User: The target is the anaerobic ribonucleoside-triphosphate reductase activating protein from Pseudomonadota.

Target sequence: MANLRYYYEDIVWIEVPGEISLAYQFSGCPIRCKGCHSADSWKANTGQLLSIDYFRQRLNQYNNLITCVLFMGGEWHPDELLSYLELAKEANLKTCLYTGLDQEQVPTQLLSQLDYLKTGPWIAELGGLDQATTNQRFIDMHTGALLNHLFHKQSVPFPPN

Starting minibinder, 91 residues: VPSRYEDLSPEDKRSERYGKALLRYVLRRYNGASDAVVERRFNFIWEDAELREQLLAIASDAASGRASEDEAEARVIDLIHEALRVAARAR

Folding the sequences together gives this model.
């Protein structure tokens, strides 16, 4: 049953602004963006299978320590990804998907289980979410609001000594 | 055995105030908005003596110019990540 393999699991703070996220990066992405940060994301069958039992155990270990689960890819196996999203929602966690697809290409069943969505393939000339030129969009799925401004350098001053 | 704040030297009092401010800055900037969340995460770090000493070392490096503001911020983020990993492993 499990087909999604991850080669990265860690806590991230920046990728979903305002959240402390347990992040999984899946292998086997069919988009194969040029200049991708990790070429290993293209190779199917690299990494470890993400079983439902293991994922449930990790959510239990991080109970009250995290606020969100971030999936980087995985939408090419939408039924399997949906099961992980549903578990995260059951644990009262926010959910986020990073995809190289445009929003209209993402299966509707997945969209209904997301609090945040990052869309758009990586295009090196346009840069990432911290660049005004980017083709990528970070979206609040409840309001439809574009949240890209949260990745721009804030004017909050470093505290004085 | 922790020192009482009132018994600290003036320089050590400034270092504690700065370390607290630095931790709150990072938590507010990167962890989101609510004061309740910031305070809970602040206490998670500050009430652990080992984590507190590491934070104060970062603050000292920043105050003395041995570390830039960007470097100090990154080190506090790394400290928080490691603290969360340790807490998760202990469960």
């Amino acid at each position: 049953m499990a087909n999604l393999r991850y080669y990265y699991e860690d806590i991230v703070w920046i990728e979903v602004p305002g959240e402390i996220s347990l992040a999984y990066q899946f292998s086997g992405c069919p988009i194969r963006c040029k200049g991708c940060h990790s070429a290993d994301s293209w190779k199917a069958n690299t990494g470890q299978l993400l079983s439902i039992d293991y994922f449930r155990q990790r959510l239990n270990q991080y109970n009250n320590l995290i606020t969100c689960v971030l999936f980087m890819g995985g939408e090419w196996h939408p039924d399997e990804l949906l099961s992980y999203l549903e578990l995260a929602k059951e644990a009262n966690l926010k959910t986020c998907l990073y995809t190289g697809l445009d929003q209209e290409q993402v299966p509707t069943q997945l969209l209904s289980q997301l609090d945040y969505l990052k869309t758009g393939p990586w295009i090196a000339e346009l840069g990432g979410l911290d660049q005004a030129t980017t083709n990528q969009r970070f979206i609040d799925m409840h309001t439809g609001a574009l949240l890209n401004h949260l990745f721009h350098k804030q004017s909050v001053p470093f505290p004085p000594n | 055995v922790p020192s009482r704040y009132e018994d600290l030297s003036p320089e050590d009092k400034r270092s504690e105030r700065y370390g607290k401010a630095l931790l709150r800055y990072v938590l507010r900037r990167y962890n989101g908005a609510s004061d309740a969340v910031v305070e809970r995460r602040f206490n998670f770090i500050w009430e652990d003596a080992e984590l507190r000493e590491q934070l104060l070392a970062i603050a000292s490096d920043a105050a003395s110019g041995r570390a830039s503001e960007d470097e100090a911020e990154a080190r506090v983020i790394d400290l928080i990540h490691e603290a969360l990993r340790v807490a998760a492993r202990a469960r």

Where is the site?

Advisor: It spans the target's W13 loop, a patch around Y62 and L65, and the proline-rich tail from V156 to N161. All structures and binding effects here are computed, and however plausible, none is measured. Each trial alters the template, meaning the best design so far.

User: The first trial changes the binder's A to S at position 21, R to Y at 29 and N to L at 31. What happens?

Advisor: In helix 1, A21 rests on target P159, while R29 grazes target K153 and Q154, and N31 grazes target G18. The combination is predicted to be strongly deleterious. No reliable pose emerges, so contacts cannot explain why.

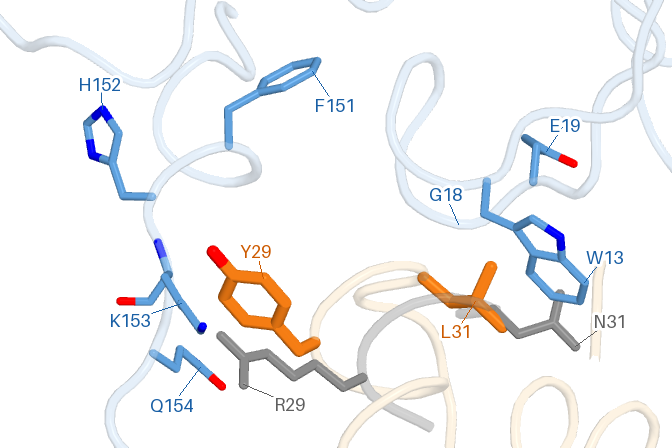
N to L at 31 and R to Y at 29 near target W13, G18 and Q154, with old side chains gray, new ones orange and target residues blue. Here and below, any dashes link polar atoms that lie close in one sampled model; the discussion ignores those that don't recur across predictions.

User: And Y to M at position 18 with R to W at 29?

Advisor: Y18 lies along target F158 through N161, and R29 skims target K153 and Q154. The prediction is deleterious. The complex cannot be modelled confidently, though losing a broad ring against the prolines may contribute.

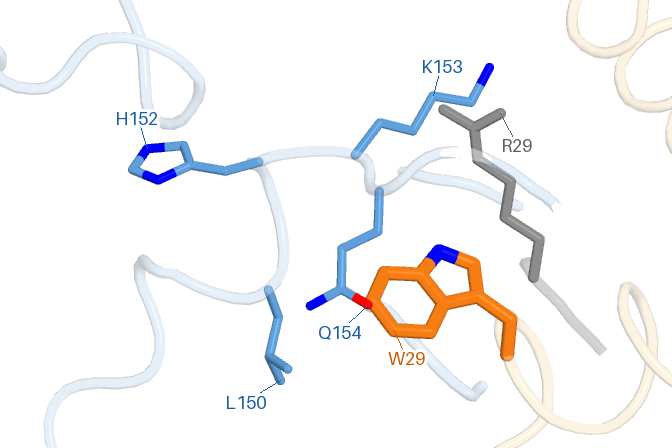
R to W at 29 near target K153 and Q154.

User: What about A to R at position 63, A to T at 72 and A to R at 90?

Advisor: A63 just reaches target N161, A72 brushes target F158, and A90 has no stable contact. This trial is predicted to be beneficial and becomes the template. R63 and T72 now pack against those same partners, while R90 stays free. Binder R29 and N31 gain hydrogen bonds to the target backbone. Longer side chains may hold the tail better, but no substitution is isolated.

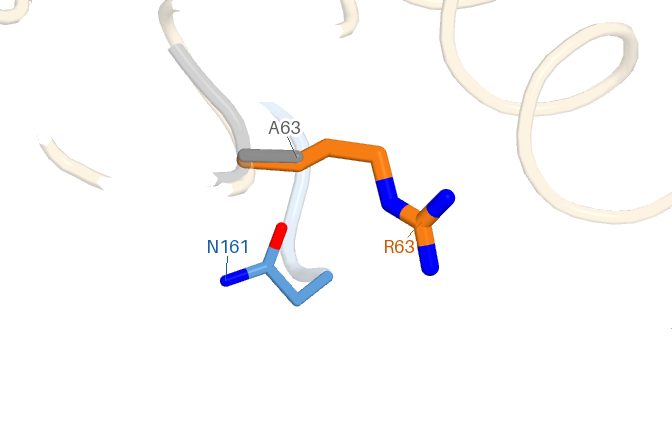
A to R at 63 beside target N161, with the old binder overlaid on the new pose.

User: Next, Y to L at position 18, L to G at 22 and L to F at 84?

Advisor: Y18 covers target P159 through N161, L22 meets target F158, and L84 sits against target I11, W13 and I20. A strongly deleterious effect is predicted, with no dependable pose. Glycine may destabilize helix 1, and phenylalanine may crowd its neighbours.

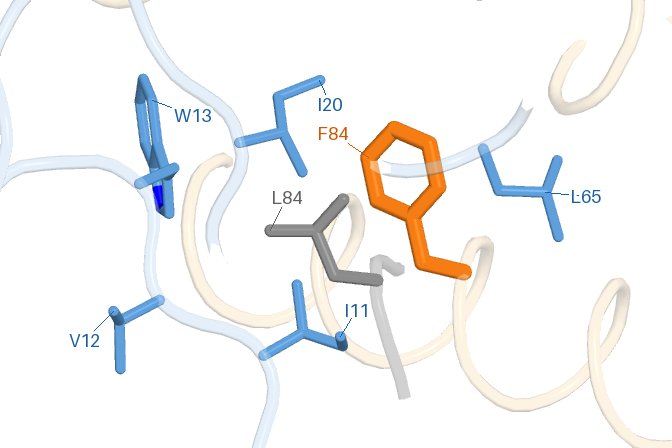
L to F at 84 among target I11, W13 and I20.

User: How about R to T at position 28 and N to F at 31?

Advisor: R28 grazes target Q154; N31 hydrogen-bonds to the backbone of target W13 and touches target P17. The pair is predicted to be strongly deleterious. T28 meets target V156, and F31 lies against target W13, G18 and E19. Its ring cannot replace the amide's hydrogen bond, which may matter, as may threonine's poor fit to helices.

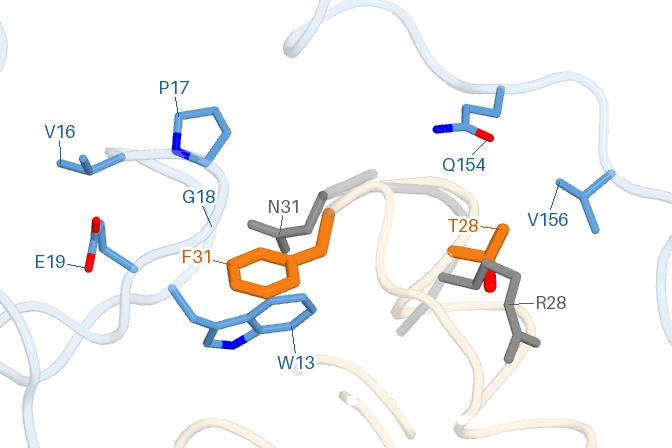
N to F at 31 and R to T at 28 near target W13, G18 and V156.

User: And V to I at position 38 with A to Q at 88?

Advisor: V38 has no lasting target contact, and A88 rests on target Y62. The predicted effect is strongly deleterious. I38 stays off the target and Q88 adds a hydrogen bond to Y62, but binder R29 loses its backbone bond with target Q154, and binder F44 leaves target L65. Extra bulk may shift the helices.

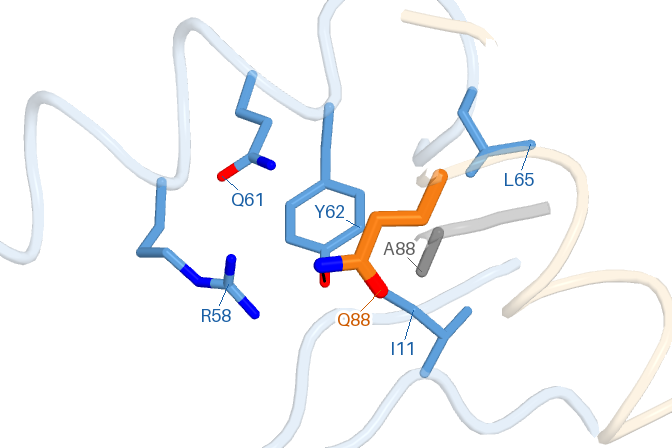
A to Q at 88 near target Y62 and L65.

User: What follows from A to D at position 21 and R to L at 28?

Advisor: A21 touches target P159, while R28 only skims target Q154. Together they are predicted to be strongly beneficial, giving a new template. D21 keeps the proline contact and L28 settles against Q154. Binder Y18 gains a hydrogen bond to target P159's backbone, and binder L22 and V26 reach target P159 and W13 respectively, although binder R29 and R41 lose hydrogen bonds. Helix 1 may seat better overall.

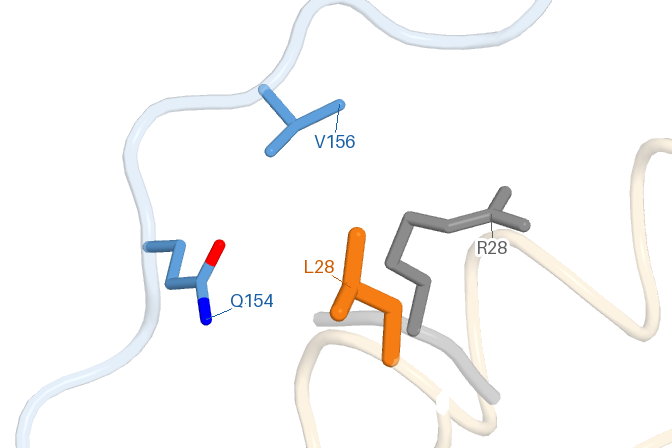
R to L at 28 near target Q154 and V156.

User: Then L to T at position 28 and I to W at 77?

Advisor: L28 leans on target Q154, and I77, in helix 4, on target W13. This is predicted to be strongly deleterious. W77 retains its partner, but T28 scarcely reaches Q154, and the recently gained contacts of binder Y18, L22 and V26 vanish. Short, branched threonine may unsettle helix 1.

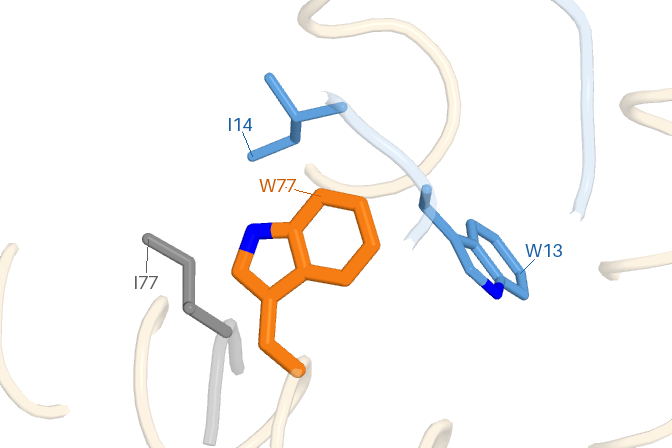
I to W at 77 beside target W13 and I14.

User: What of R to P at position 29 and N to D at 31?

Advisor: R29 touches target K153 despite their like charges and bonds to target Q154's backbone. N31 hydrogen-bonds to the target backbone at W13, G18 and E19. The prediction is strongly deleterious. Neither replacement holds a stable contact. Proline probably distorts the helix, and aspartate's side chain cannot donate hydrogen bonds.

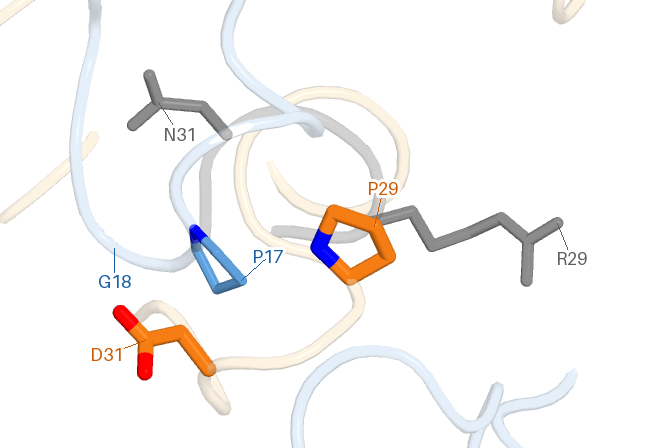
N to D at 31 and R to P at 29 near target P17 and G18, with the old binder overlaid on the new pose.

User: And I to W at position 77 with A to E at 87?

Advisor: I77 contacts target W13, and A87 target L65. The pair is predicted to be neutral, so the template stays. W77 spans target W13 and I14, and E87 keeps L65. Tryptophan seems tolerable, which points to T28 as the likelier problem in the earlier pairing.

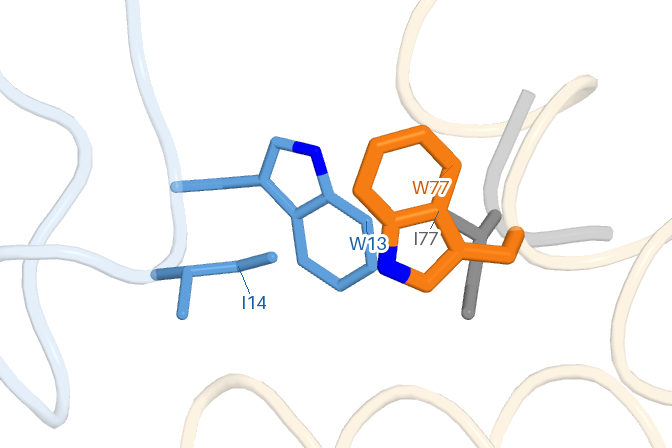
I to W at 77 with target W13 and I14.

User: How do L to M at position 22, F to W at 42 and A to Y at 87 fare?

Advisor: L22 sits on target F158 and P159, F42 on target I20, and A87 on target L65. The predicted effect is neutral, and none is kept. Those contacts persist, and W42 also reaches target W13. These positions apparently accept other largely nonpolar side chains.

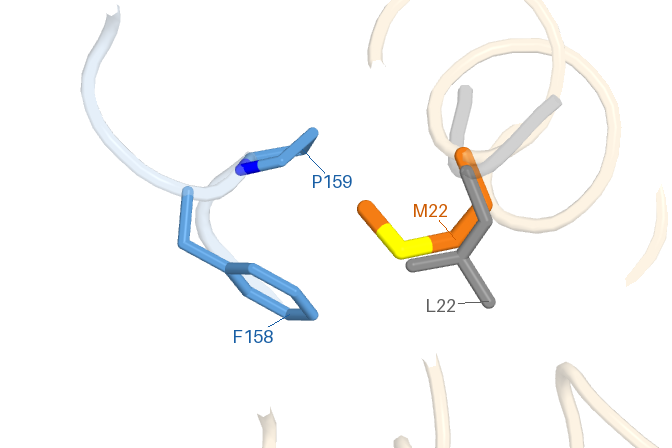
L to M at 22 beside target F158 and P159.

User: What about G to N at position 32 and R to M at 41?

Advisor: G32, in a loop, has no consistent partner. R41, in helix 2, bonds to target G18's backbone and touches target T67. The substitutions are predicted to be beneficial and enter the template. N32 meets target L150, binder M41 and V37 pack against target I20, and binder R29 regains its backbone pairing with target Q154. Nonpolar cover for I20 may help, though either substitution could be responsible.

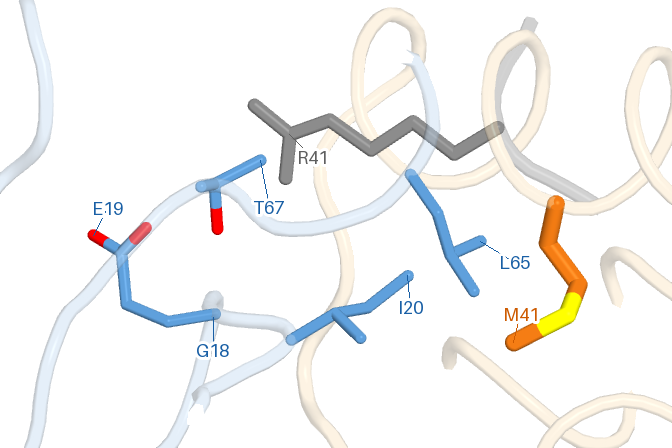
R to M at 41 near target G18, I20 and T67.

User: And M to L at position 41 with E to W at 69?

Advisor: M41 lies against target I20, and E69 against target F158. The prediction is neutral, leaving the template unchanged. L41 only brushes target I20 and L65. W69 adds target P159, but binder Y18, D21 and L22 lose tail contacts, so gains and losses may cancel.

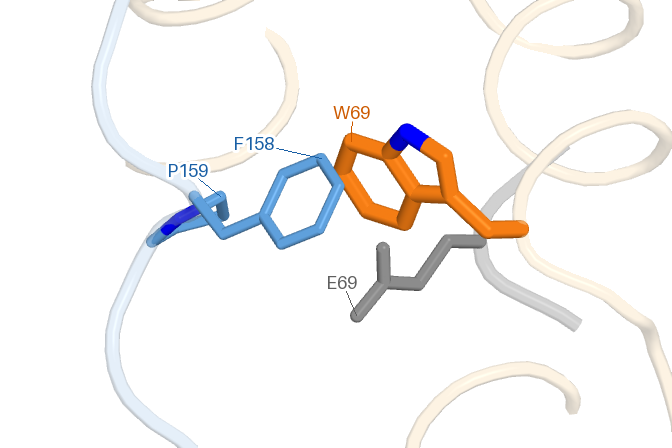
E to W at 69 beside target F158 and P159.

User: Next, A to T at position 33, R to L at 63 and E to I at 69?

Advisor: A33 grazes target G18, R63 hydrogen-bonds to target N161, and E69 touches target F158. This set is predicted to be deleterious. Each keeps its neighbour, but L63 makes no hydrogen bonds, and binder Y18 leaves N161. The target's polar end probably prefers a polar partner.

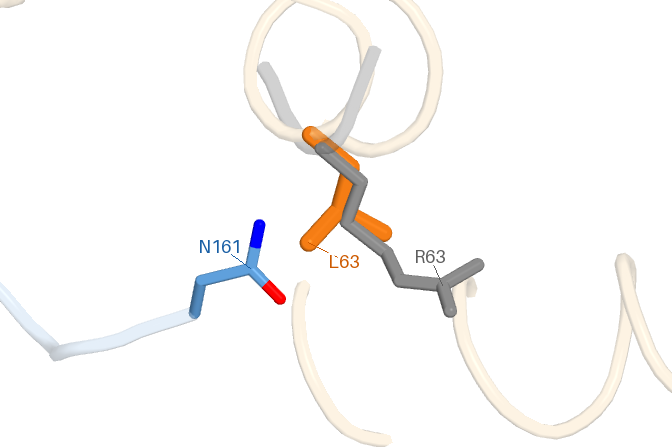
R to L at 63 beside target N161.

User: What happens with L to E at position 22 and I to Y at 80?

Advisor: L22 covers target F158 and P159, and I80 meets target W13. A strongly deleterious effect is predicted. Y80 keeps its partner, but E22 hardly reaches the tail, and binder Y18 loses target P159. A charge likely suits this nonpolar surface poorly, though tyrosine's bulk may contribute.

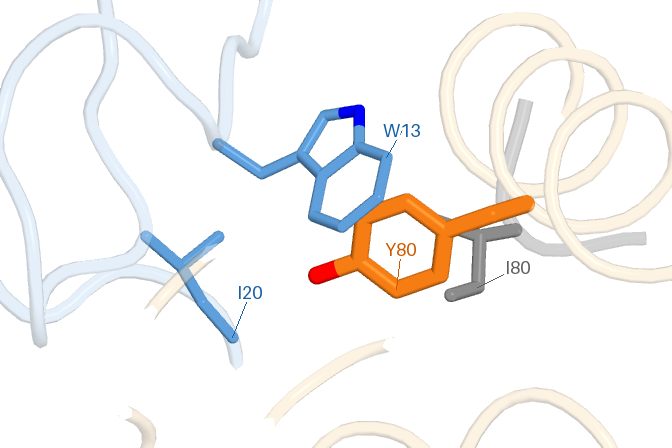
I to Y at 80 near target W13 and I20.

User: And V to T at position 26, I to V at 80 and A to L at 87?

Advisor: V26 and I80 contact target W13, while A87 skims target I11, Q61, Y62 and L65. The trial is predicted to be neutral and is not carried forward. V80 holds W13, T26 loosens, and binder M41 leaves target I20. Closer packing of L87 against I11, Y62 and L65 may compensate.

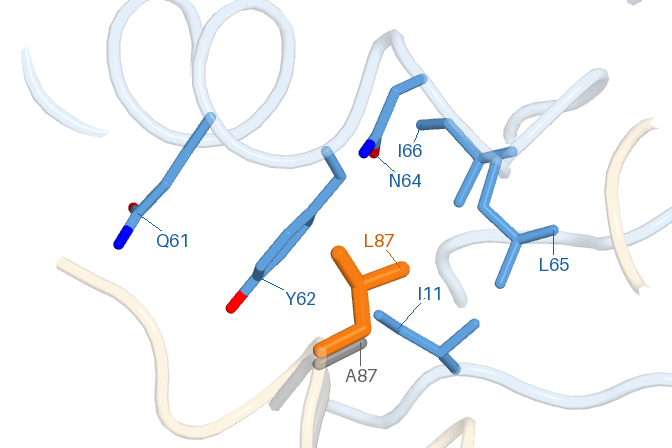
A to L at 87 among target I11, Y62 and L65.

User: Which design is best overall?

Advisor: The last template, predicted to be far better than the start, with a confidently modelled interface. It carries D21, L28, N32, M41, R63, T72 and R90.

Final sequence: VPSRYEDLSPEDKRSERYGKDLLRYVLLRYNNASDAVVERMFNFIWEDAELREQLLAIASDARSGRASEDETEARVIDLIHEALRVAARRR

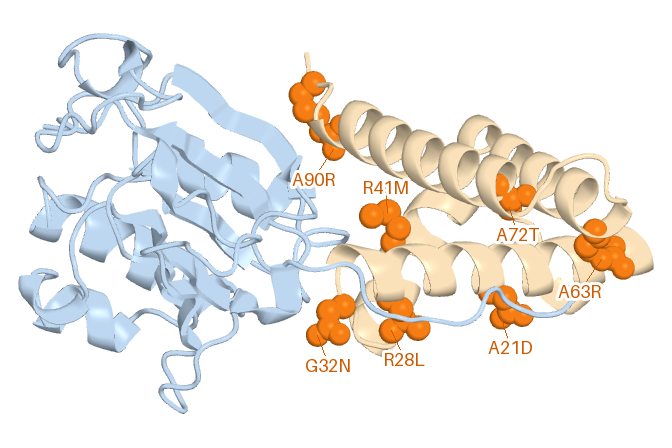
The final complex, with the target pale blue, the binder pale orange and side chains differing from the start as orange spheres.

User: What does this target want from a binder?

Advisor: The predictions favor nonpolar and aromatic cover for target W13, from binder V26, L27, Y30, I77, I80 and L84, with H81 adding a hydrogen bond. They favor similar packing along the target's tail from binder Y18, L22, Y25 and L28, and on target I20 from binder V37 and M41. Hydrogen-bond donors suit the edges: binder N31 for the W13 loop, R29 for target Q154 and R63 for target N161.

Designs with glycine or glutamate at binder position 22, threonine at 28, or replacements for Y18, R29, N31 or R63 are disfavored, as is I38 with Q88, while position 87 appears permissive. Because the substitutions come in groups, these preferences remain inferences.